Side-chain substitutions in a nanobody against a DUF559 protein

The target was a bacterial DUF559 domain-containing protein: MKQRAQDLRRNMTDAENRMWYYLRNRRLDGYKFVREHVIGNYIADFVCREKKLIVEIDGGQHMDAIAYDSFRTKELESRGYRVLRIWNHEVFTNIQGVMDSILNLLKT

The starting nanobody, numbered sequentially along its chain, was: EVQVVESGGGLVQPGGSLRLSCAASGFTSGVTSRYVAWYRQAPGNQHERVAIISRRGAAAYPDSVKGRFTISRDNAKNTGYLQMNSLKSEDTAVYYCARIFARDSGYYGKAYWGQGTQVTVSS

Co-folded model of the target and the binder:
């Protein structure tokens, strides 16, 4: 149990860095992403400001977090943002699918 | 094993300052939390997050403390800090440090918590 928790912590950091590798330097079809961008009282994982798209890596969320996530999403949407959440394991197992999903939203 | 310890609380007069520290140990070598956050709880109230900072230094605050509180962190020492200036009586609370490995959902339940440090602002 303790080693699984430490593995999950390392896995989330690696997922963040892997996602950033594909998003940085306008690598995804020329769109500019910034990481750890402050919006209101929240820090968003990755943001394309031009298209107002927030991309976040989801994983290990507590069941009690659902209501807080709904409130947070409504706050961000009231500021014009769309929120896409990617489960952390997909970043490792299906990065092409993740990038395709992001690109679809960027183009809509 | 994993320990999070707050320090720096105390009694101050209105308008005063305090600097809280949040030392963490017991994580795997080279591992530090994605976020450090400070929460406070006054008697009869729910926990309120007063600051959060990412590993890379991005920080966010609620309006109630913005401009008066500054969060910072030293990743090499695995330590977080909360500089609290222009303190008011309504800042009186137990302050808790949280080490958060999940994304910022505004929720504190999946974190490593310290036991808290009392801050009392009283004339």
């Amino acid at each position: 149990m303790k080693q699984r928790a430490q593995d999950l912590r390392r896995n989330m950091t690696d997922a963040e860095n892997r996602m950033w590798y594909y998003l940085r330097n306008r690598r995804l079809d020329g769109y500019k992403f910034v990481r750890e961008h402050v919006i209101g009282n929240y820090i968003a994982d990755f943001v394309c400001r031009e298209k107002k798209l927030i991309v976040e890596i989801d994983g290990g969320q507590h069941m009690d977090a659902i209501a807080y996530d709904s409130f947070r999403t409504k706050e961000l949407e009231s500021r014009g943002y769309r929120v896409l959440r990617i489960w952390n394991h997909e970043v490792f197992t299906n990065i092409q699918g993740v990038m395709d999903s992001i690109l679809n939203l960027l183009k809509t | 094993e994993v320990q999070v310890v707050e320090s720096g609380g105390g009694l101050v007069q209105p308008g005063g300052s305090l600097r809280l520290s949040c030392a963490a140990s017991g994580f795997t070598s080279g591992v530090t939390s994605r976020y450090v956050a400070w929460y406070r709880q006054a008697p009869g109230n729910q926990h309120e997050r007063v600051a959060i900072i990412s590993r890379r230094g991005a920080a966010a605050y609620p309006d109630s403390v913005k401009g008066r509180f500054t969060i910072s962190r030293d990743n090499a020492k695995n330590t977080g800090y909360l500089q609290m200036n222009s303190l008011k009586s309504e800042d009186t609370a137990v302050y808790y440090c949280a080490r958060i490995f999940a994304r910022d959902s505004g929720y504190y339940g999946k974190a490593y918590w310290g036991q808290g440090t009392q801050v009392t602002v009283s004339s």

Every structure and binding effect described here came from computational prediction, and none from a laboratory test.

The first step changed the binder's arginine 34 to histidine and isoleucine 52 to leucine. Arg34 had formed salt bridges with target Glu16 and Asp45, while Ile52 rested on target Ile43. For this variant, predicted binding deteriorated, so the starting design remained the incumbent, the best so far. No reliable pose emerged, but histidine, shorter and mostly neutral, probably could not replace those bridges.

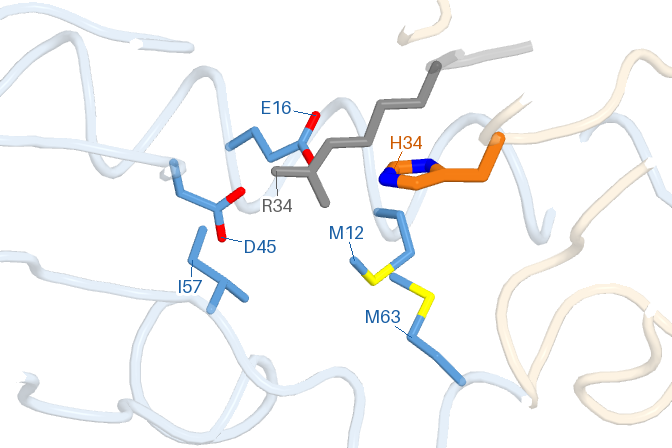
Arginine 34 to histidine, with the old side chain gray, the new one orange, and target residues including Glu16 and Asp45 blue. The close-ups each come from a single predicted structure, whose polar contacts are dashed; a bond that most other predictions lack is treated as absent in the text.

The next step changed isoleucine 52 to tyrosine and alanine 60 to methionine, in CDR2, where they had touched target Ile43 and Asn41 respectively. The prediction was for much weaker binding than the incumbent's. The variant could not be placed with confidence; the larger side chains may have crowded the interface.

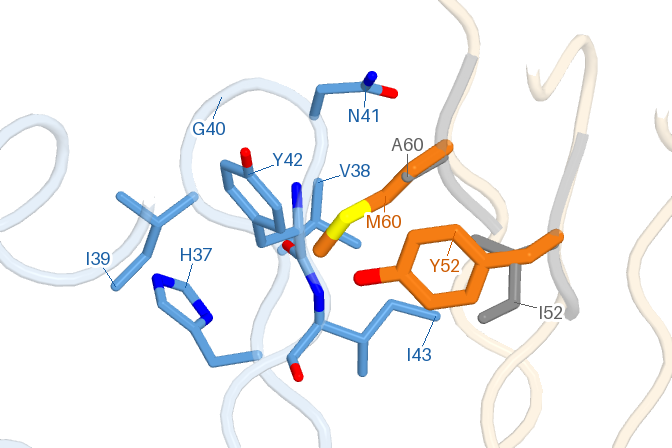
Isoleucine 52 to tyrosine and alanine 60 to methionine, overlaid on the earlier pose beside target Asn41 and Ile43.

In CDR3, lysine 110 to tyrosine replaced a residue that only grazed target Gln61. Computationally, this binder bound far more favorably, and it became the incumbent. Tyr110 lay against target Leu8, and binder Tyr108 gained contact with target Ala65. The benefit may have come from nonpolar packing, from removing a positive charge, or from both.

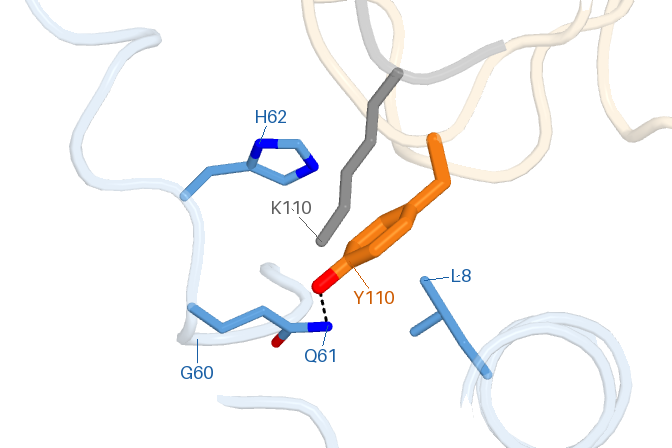
Lysine 110 to tyrosine, beside target Leu8 and Gln61.

Then came alanine 59 to glycine and phenylalanine 101 to proline. Ala59 had brushed target Val38 and Ile43, and Phe101 had leaned on target Arg9. Incorporating both was predicted to reduce affinity sharply. The pose was uncertain, though both substitutions alter backbone flexibility and could have reshaped their loops.

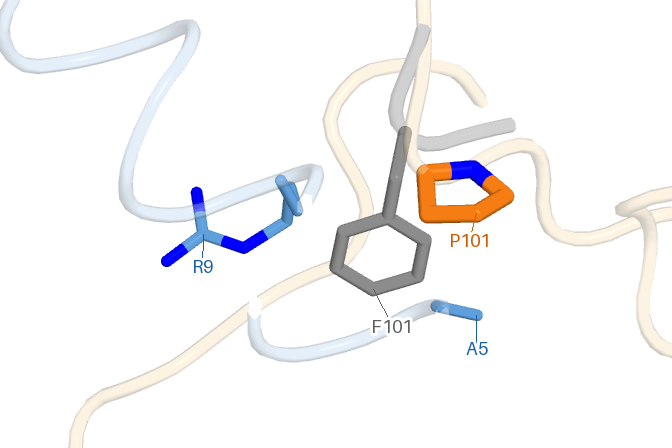
Phenylalanine 101 to proline, near target Ala5 and Arg9.

Arginine 55 to tyrosine was paired with alanine 60 to histidine. Arg55 had made a salt bridge with target Glu16, and Ala60 sat against target Asn41. For this variant, modelled binding deteriorated greatly. Without a dependable pose, a lost charge pair and crowding at position 60 were only plausible explanations.

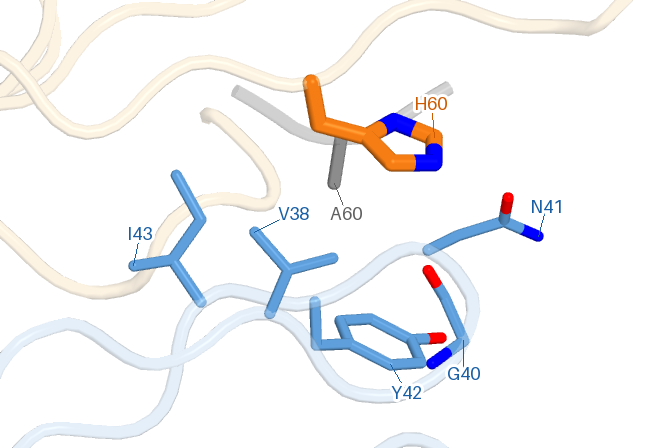
Alanine 60 to histidine, near target Asn41 and Tyr42.

Arginine 56 to glycine came alone. Arg56 had lain against target Arg35, despite their like charges, and against target Glu36, to which it also made a backbone hydrogen bond. The computed verdict was much weaker binding. No trustworthy pose resulted, but lost packing and a looser loop probably outweighed any relief from repulsion.

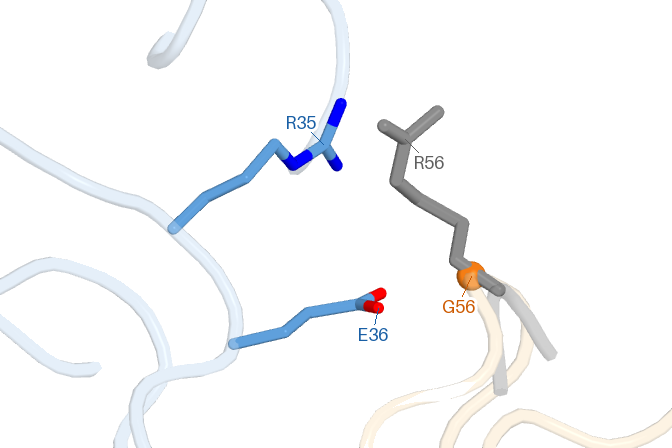
Arginine 56 to glycine, beside target Arg35 and Glu36.

The following step combined arginine 56 to asparagine, at that same site, with tyrosine 107 to proline, where the ring had skimmed target Tyr68. Computationally, this binder bound less favorably than the incumbent. Asn56 packed and hydrogen-bonded with target Glu36 but no longer met target Arg35, and Pro107 made no lasting contact. Either reduced packing or a constrained CDR3 could have been responsible.

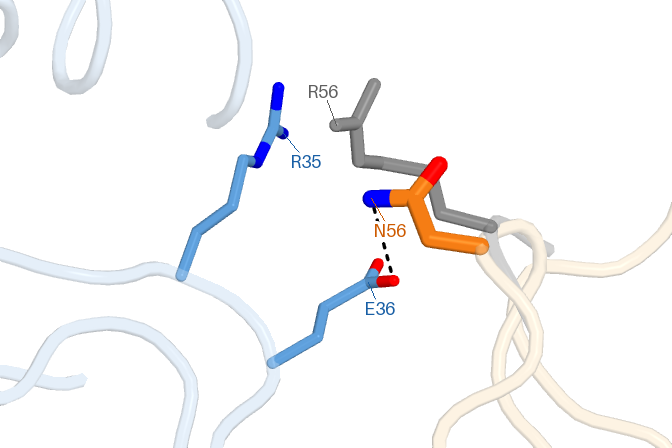
Arginine 56 to asparagine, beside target Arg35 and Glu36.

Next was arginine 103 to tyrosine. This CDR3 arginine had packed against target Glu56 and Arg85 and formed salt bridges with target Asp58 and Asp69. Incorporating tyrosine was predicted to reduce affinity greatly. Tyr103 hydrogen-bonded to target Arg72 and Gly59, while binder Asp104 lost its bond to the backbone of target Ile43. A neutral ring apparently could not stand in for a positive charge among those acids.

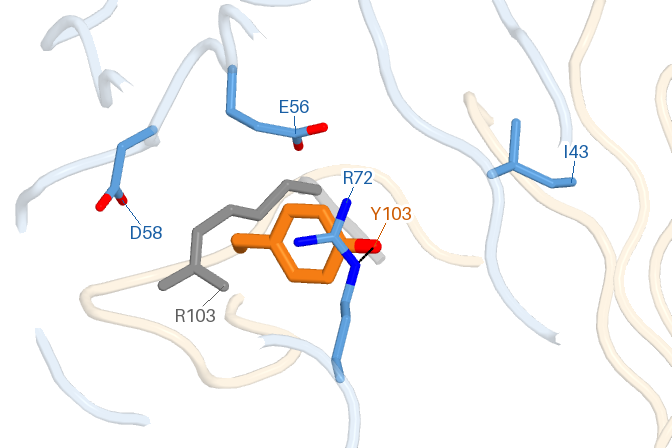
Arginine 103 to tyrosine, with the old binder overlaid on the new pose, near target Glu56, Asp58 and Arg72.

Tyrosine 107 to methionine came with tyrosine 110 to serine. The first ring had lightly touched target Tyr68, and the second had rested on target Leu8. For this variant, predicted binding was about unchanged, and the incumbent stayed. Met107 met target His62, Ser110 scarcely reached target Leu8, and binder Arg56 gained a salt bridge to target Glu36. Perhaps gains offset losses, or perhaps removing lysine had mattered more than adding tyrosine.

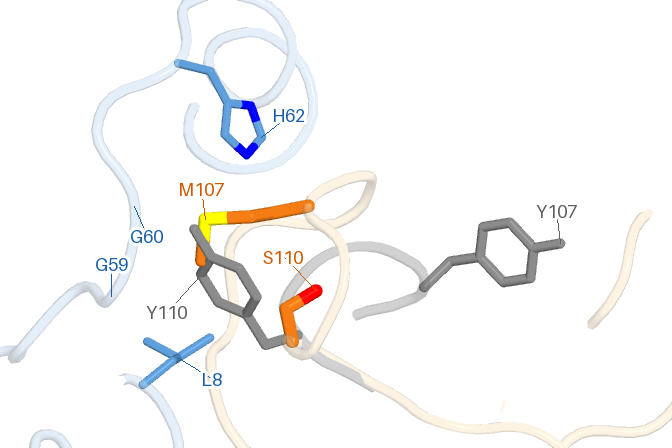
Tyrosine 107 to methionine and tyrosine 110 to serine, with the old binder overlaid on the new pose, near target Leu8 and His62.

Another step changed arginine 56 to histidine and tyrosine 108 to phenylalanine. Arg56 had contacted target Arg35 and Glu36, and Tyr108 target Ala65 and Tyr68. The prediction was for weakened binding. Phe108 preserved the ring's packing, whereas His56 held only target Glu36. That suggested a cost at position 56, although the missing hydroxyl could also have mattered.

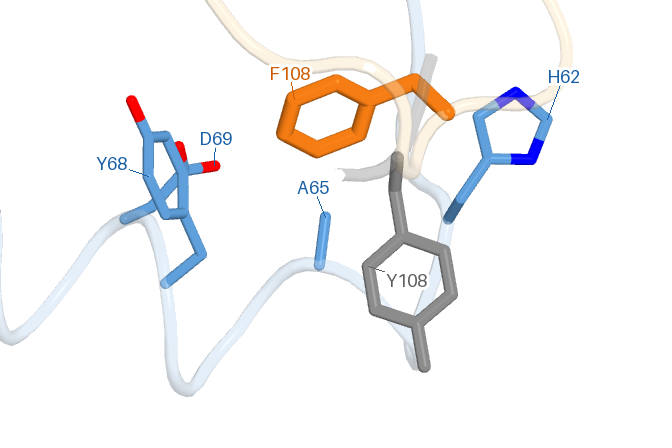
Tyrosine 108 to phenylalanine, with the old binder overlaid on the new pose, near target Ala65 and Tyr68.

Phenylalanine 101 to glutamate and tyrosine 108 to glycine replaced one ring lying on target Arg9 and another on target Ala65 and Tyr68. Computationally, this binder compared unfavorably with the incumbent. Glu101 formed a salt bridge with target Arg9, but Gly108 made no stable contact, and binder Arg55 lost its bridge to target Glu16. The new charge pair seemingly could not cover the losses.

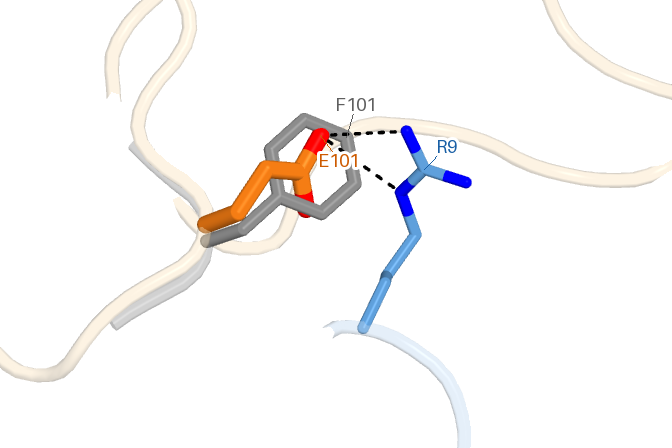
Phenylalanine 101 to glutamate, beside target Arg9.

Threonine 28 to glycine accompanied arginine 103 to serine. Thr28, in CDR1, had hydrogen-bonded to target Gln6, and Arg103 had bridged target Asp58 and Asp69. Incorporating the pair was expected to reduce affinity. Gly28 lost steady contact and Ser103 hardly reached the acidic patch, so either loss could have contributed.

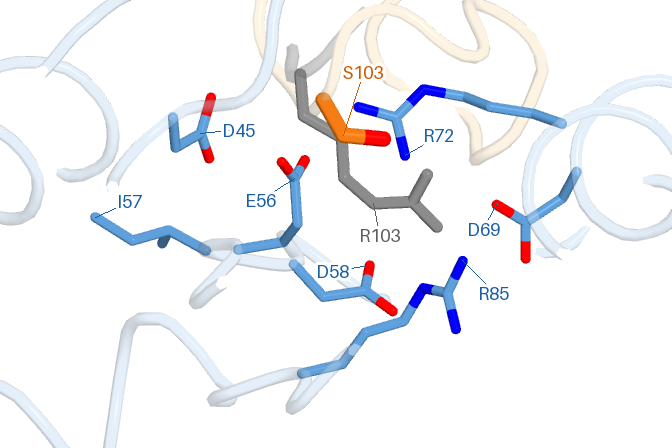
Arginine 103 to serine, among target Glu56, Asp58 and Asp69.

Within CDR1, valine 31 to tyrosine was combined with tyrosine 35 to histidine. Val31 had touched target Arg9, and Tyr35 target Ile43. For this variant, modelled binding improved, making it the incumbent. Tyr31 lay across target Arg10 and Thr13 and hydrogen-bonded to target Asp14, while His35 kept its predecessor's contact. Greater reach along the target helix was a likely reason, though neither substitution was tested alone.

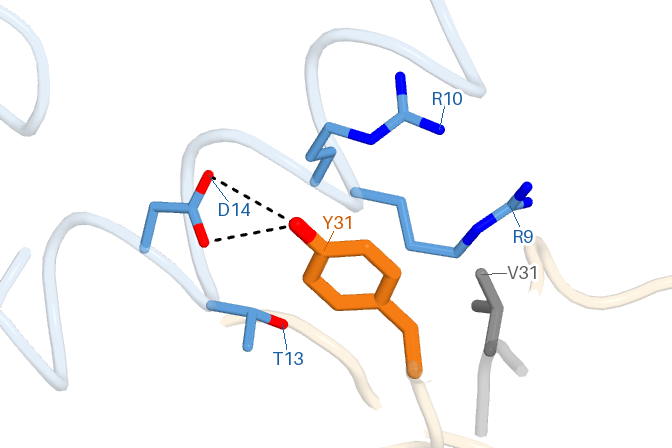
Valine 31 to tyrosine, beside target Arg9, Arg10, Thr13 and Asp14.

Arginine 103 to serine then returned alongside tyrosine 108 to glycine. Arg103 still bridged target Asp58 and Asp69, and Tyr108 now rested on target Asp64 and Ala65. The computed verdict was weaker binding. Both small replacements made only glancing contacts, probably because they lacked the length to engage these surfaces.

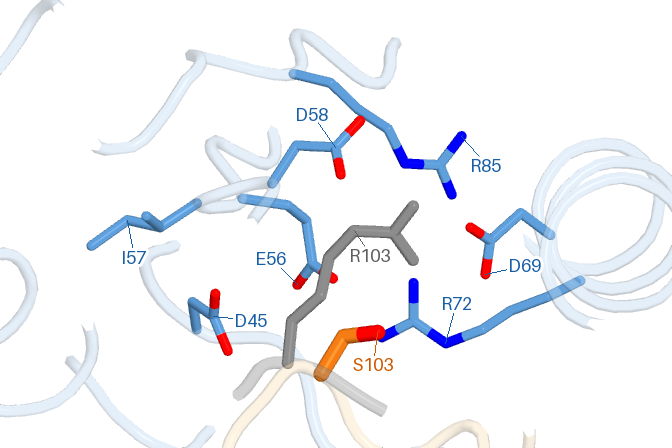
Arginine 103 to serine, near target Asp45, Glu56, Asp58 and Asp69.

The next step changed phenylalanine 101 to aspartate and aspartate 104 to serine. Phe101 had leaned on target Arg9, while Asp104 had a hydrogen bond to target Tyr68 and a salt bridge to target Arg72. Computationally, this binder bound far less favorably. Its placement was unresolved, but giving up both the ring and the bridge may have loosened CDR3.

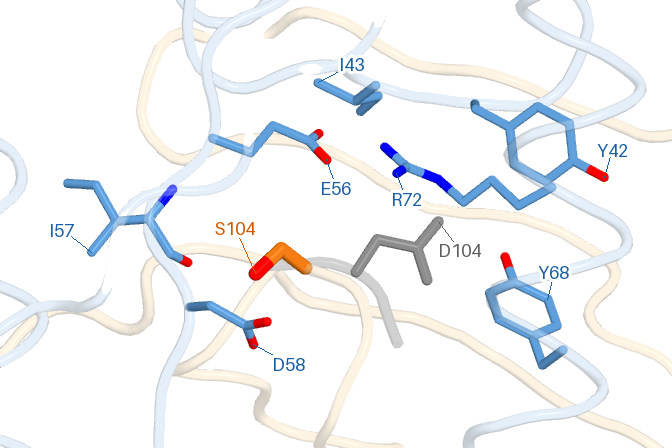
Aspartate 104 to serine, overlaid on the earlier pose near target Tyr68 and Arg72.

Tyrosine 108 to histidine came with tyrosine 112 to tryptophan. Tyr108 had covered target Asp64 and Ala65, and Tyr112 had packed and hydrogen-bonded with target Arg9. Incorporating both was predicted to lower affinity steeply. His108 had no persistent contact, Trp112 merely brushed target Arg9, and binder Arg49 and Asp104 lost their bonds to target Tyr68. Being aromatic was apparently not enough, and ring size or shape may have mattered.

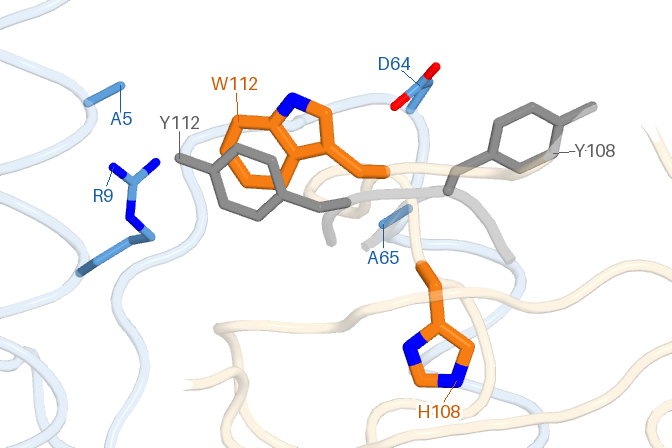
Tyrosine 108 to histidine and tyrosine 112 to tryptophan, near target Arg9, Asp64 and Ala65.

Tyrosine 31 to phenylalanine was paired with tyrosine 112 to isoleucine. Besides packing, these tyrosines had hydrogen-bonded to target Asp14 and Arg9 respectively. For this variant, predicted binding improved, and it became the incumbent. Phe31 stayed on target Arg10 and Thr13, and Ile112 on target Arg9. The hydrogen bonds thus seemed dispensable, although the contacts did not explain the gain.

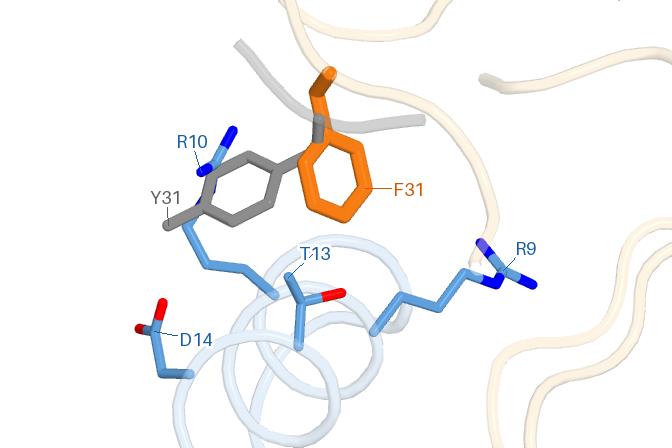
Tyrosine 31 to phenylalanine, beside target Arg10, Thr13 and Asp14.

Tyrosine 108 to leucine followed. In this incumbent, Tyr108 packed against target Asp58 and Ala65 and hydrogen-bonded to that aspartate and the backbone of target Gly59. The prediction was for much weaker binding. Leu108 found no steady partner, and binder framework residues Arg49 and Pro62 lost contacts with target Asn41. Leucine probably lacked the reach and hydroxyl for this site, and may have shifted the binder as well.

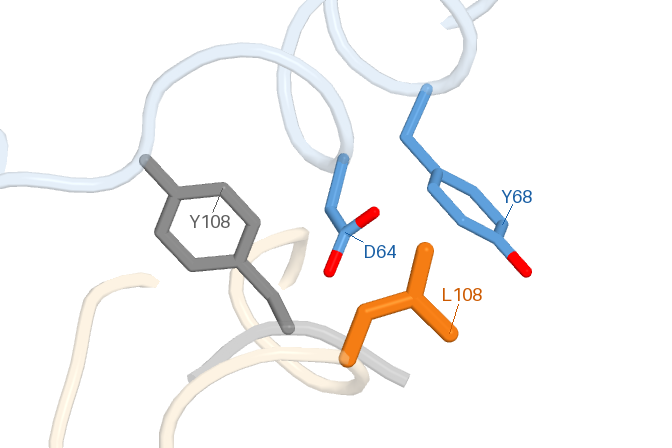
Tyrosine 108 to leucine, with the old binder overlaid on the new pose, near target Asp64 and Tyr68.

The best design overall carried valine 31 to phenylalanine, tyrosine 35 to histidine, lysine 110 to tyrosine and tyrosine 112 to isoleucine. It was predicted to bind far better than the start, with a confidently modelled interface.

Its sequence was: EVQVVESGGGLVQPGGSLRLSCAASGFTSGFTSRHVAWYRQAPGNQHERVAIISRRGAAAYPDSVKGRFTISRDNAKNTGYLQMNSLKSEDTAVYYCARIFARDSGYYGYAIWGQGTQVTVSS

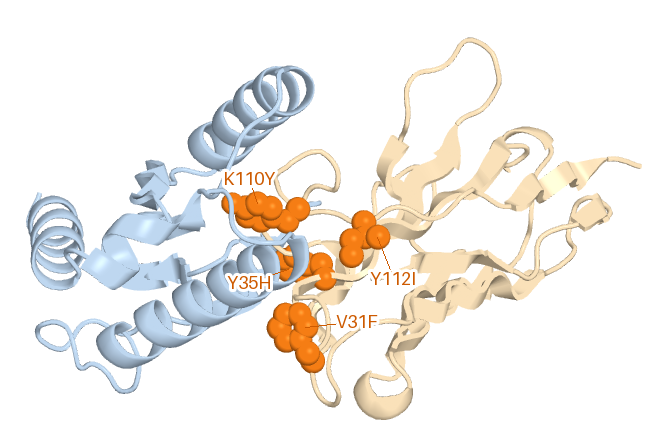
The whole final complex, with the target pale blue, the binder pale orange, and side chains differing from the start as orange spheres.

What did this target want from a binder? The predictions favored long, positive side chains facing its acids, most clearly binder Arg103 among target Glu56, Asp58 and Asp69. Paired substitutions also supported keeping binder Arg34 and Arg55 near target Glu16, and binder Asp104 opposite target Arg72. Single substitutions supported binder Arg56 against the target strand at Glu36, and binder Tyr108 beside target Asp58 and Ala65.

Along the target helix from Leu8 to Thr13, the predictions favored largely nonpolar packing by binder Phe31, Phe101, Tyr110 and Ile112, though serine at 110 was tolerated alongside Met107. Binder His35 and Ile52 covered target Ile43, with the small Ala60 against target Asn41. The predictions disfavored variants that added bulk at binder position 60, removed the charge at 103, replaced Tyr108, or put glycine or proline at contacting loop positions, although much of that evidence came from substitutions made in pairs.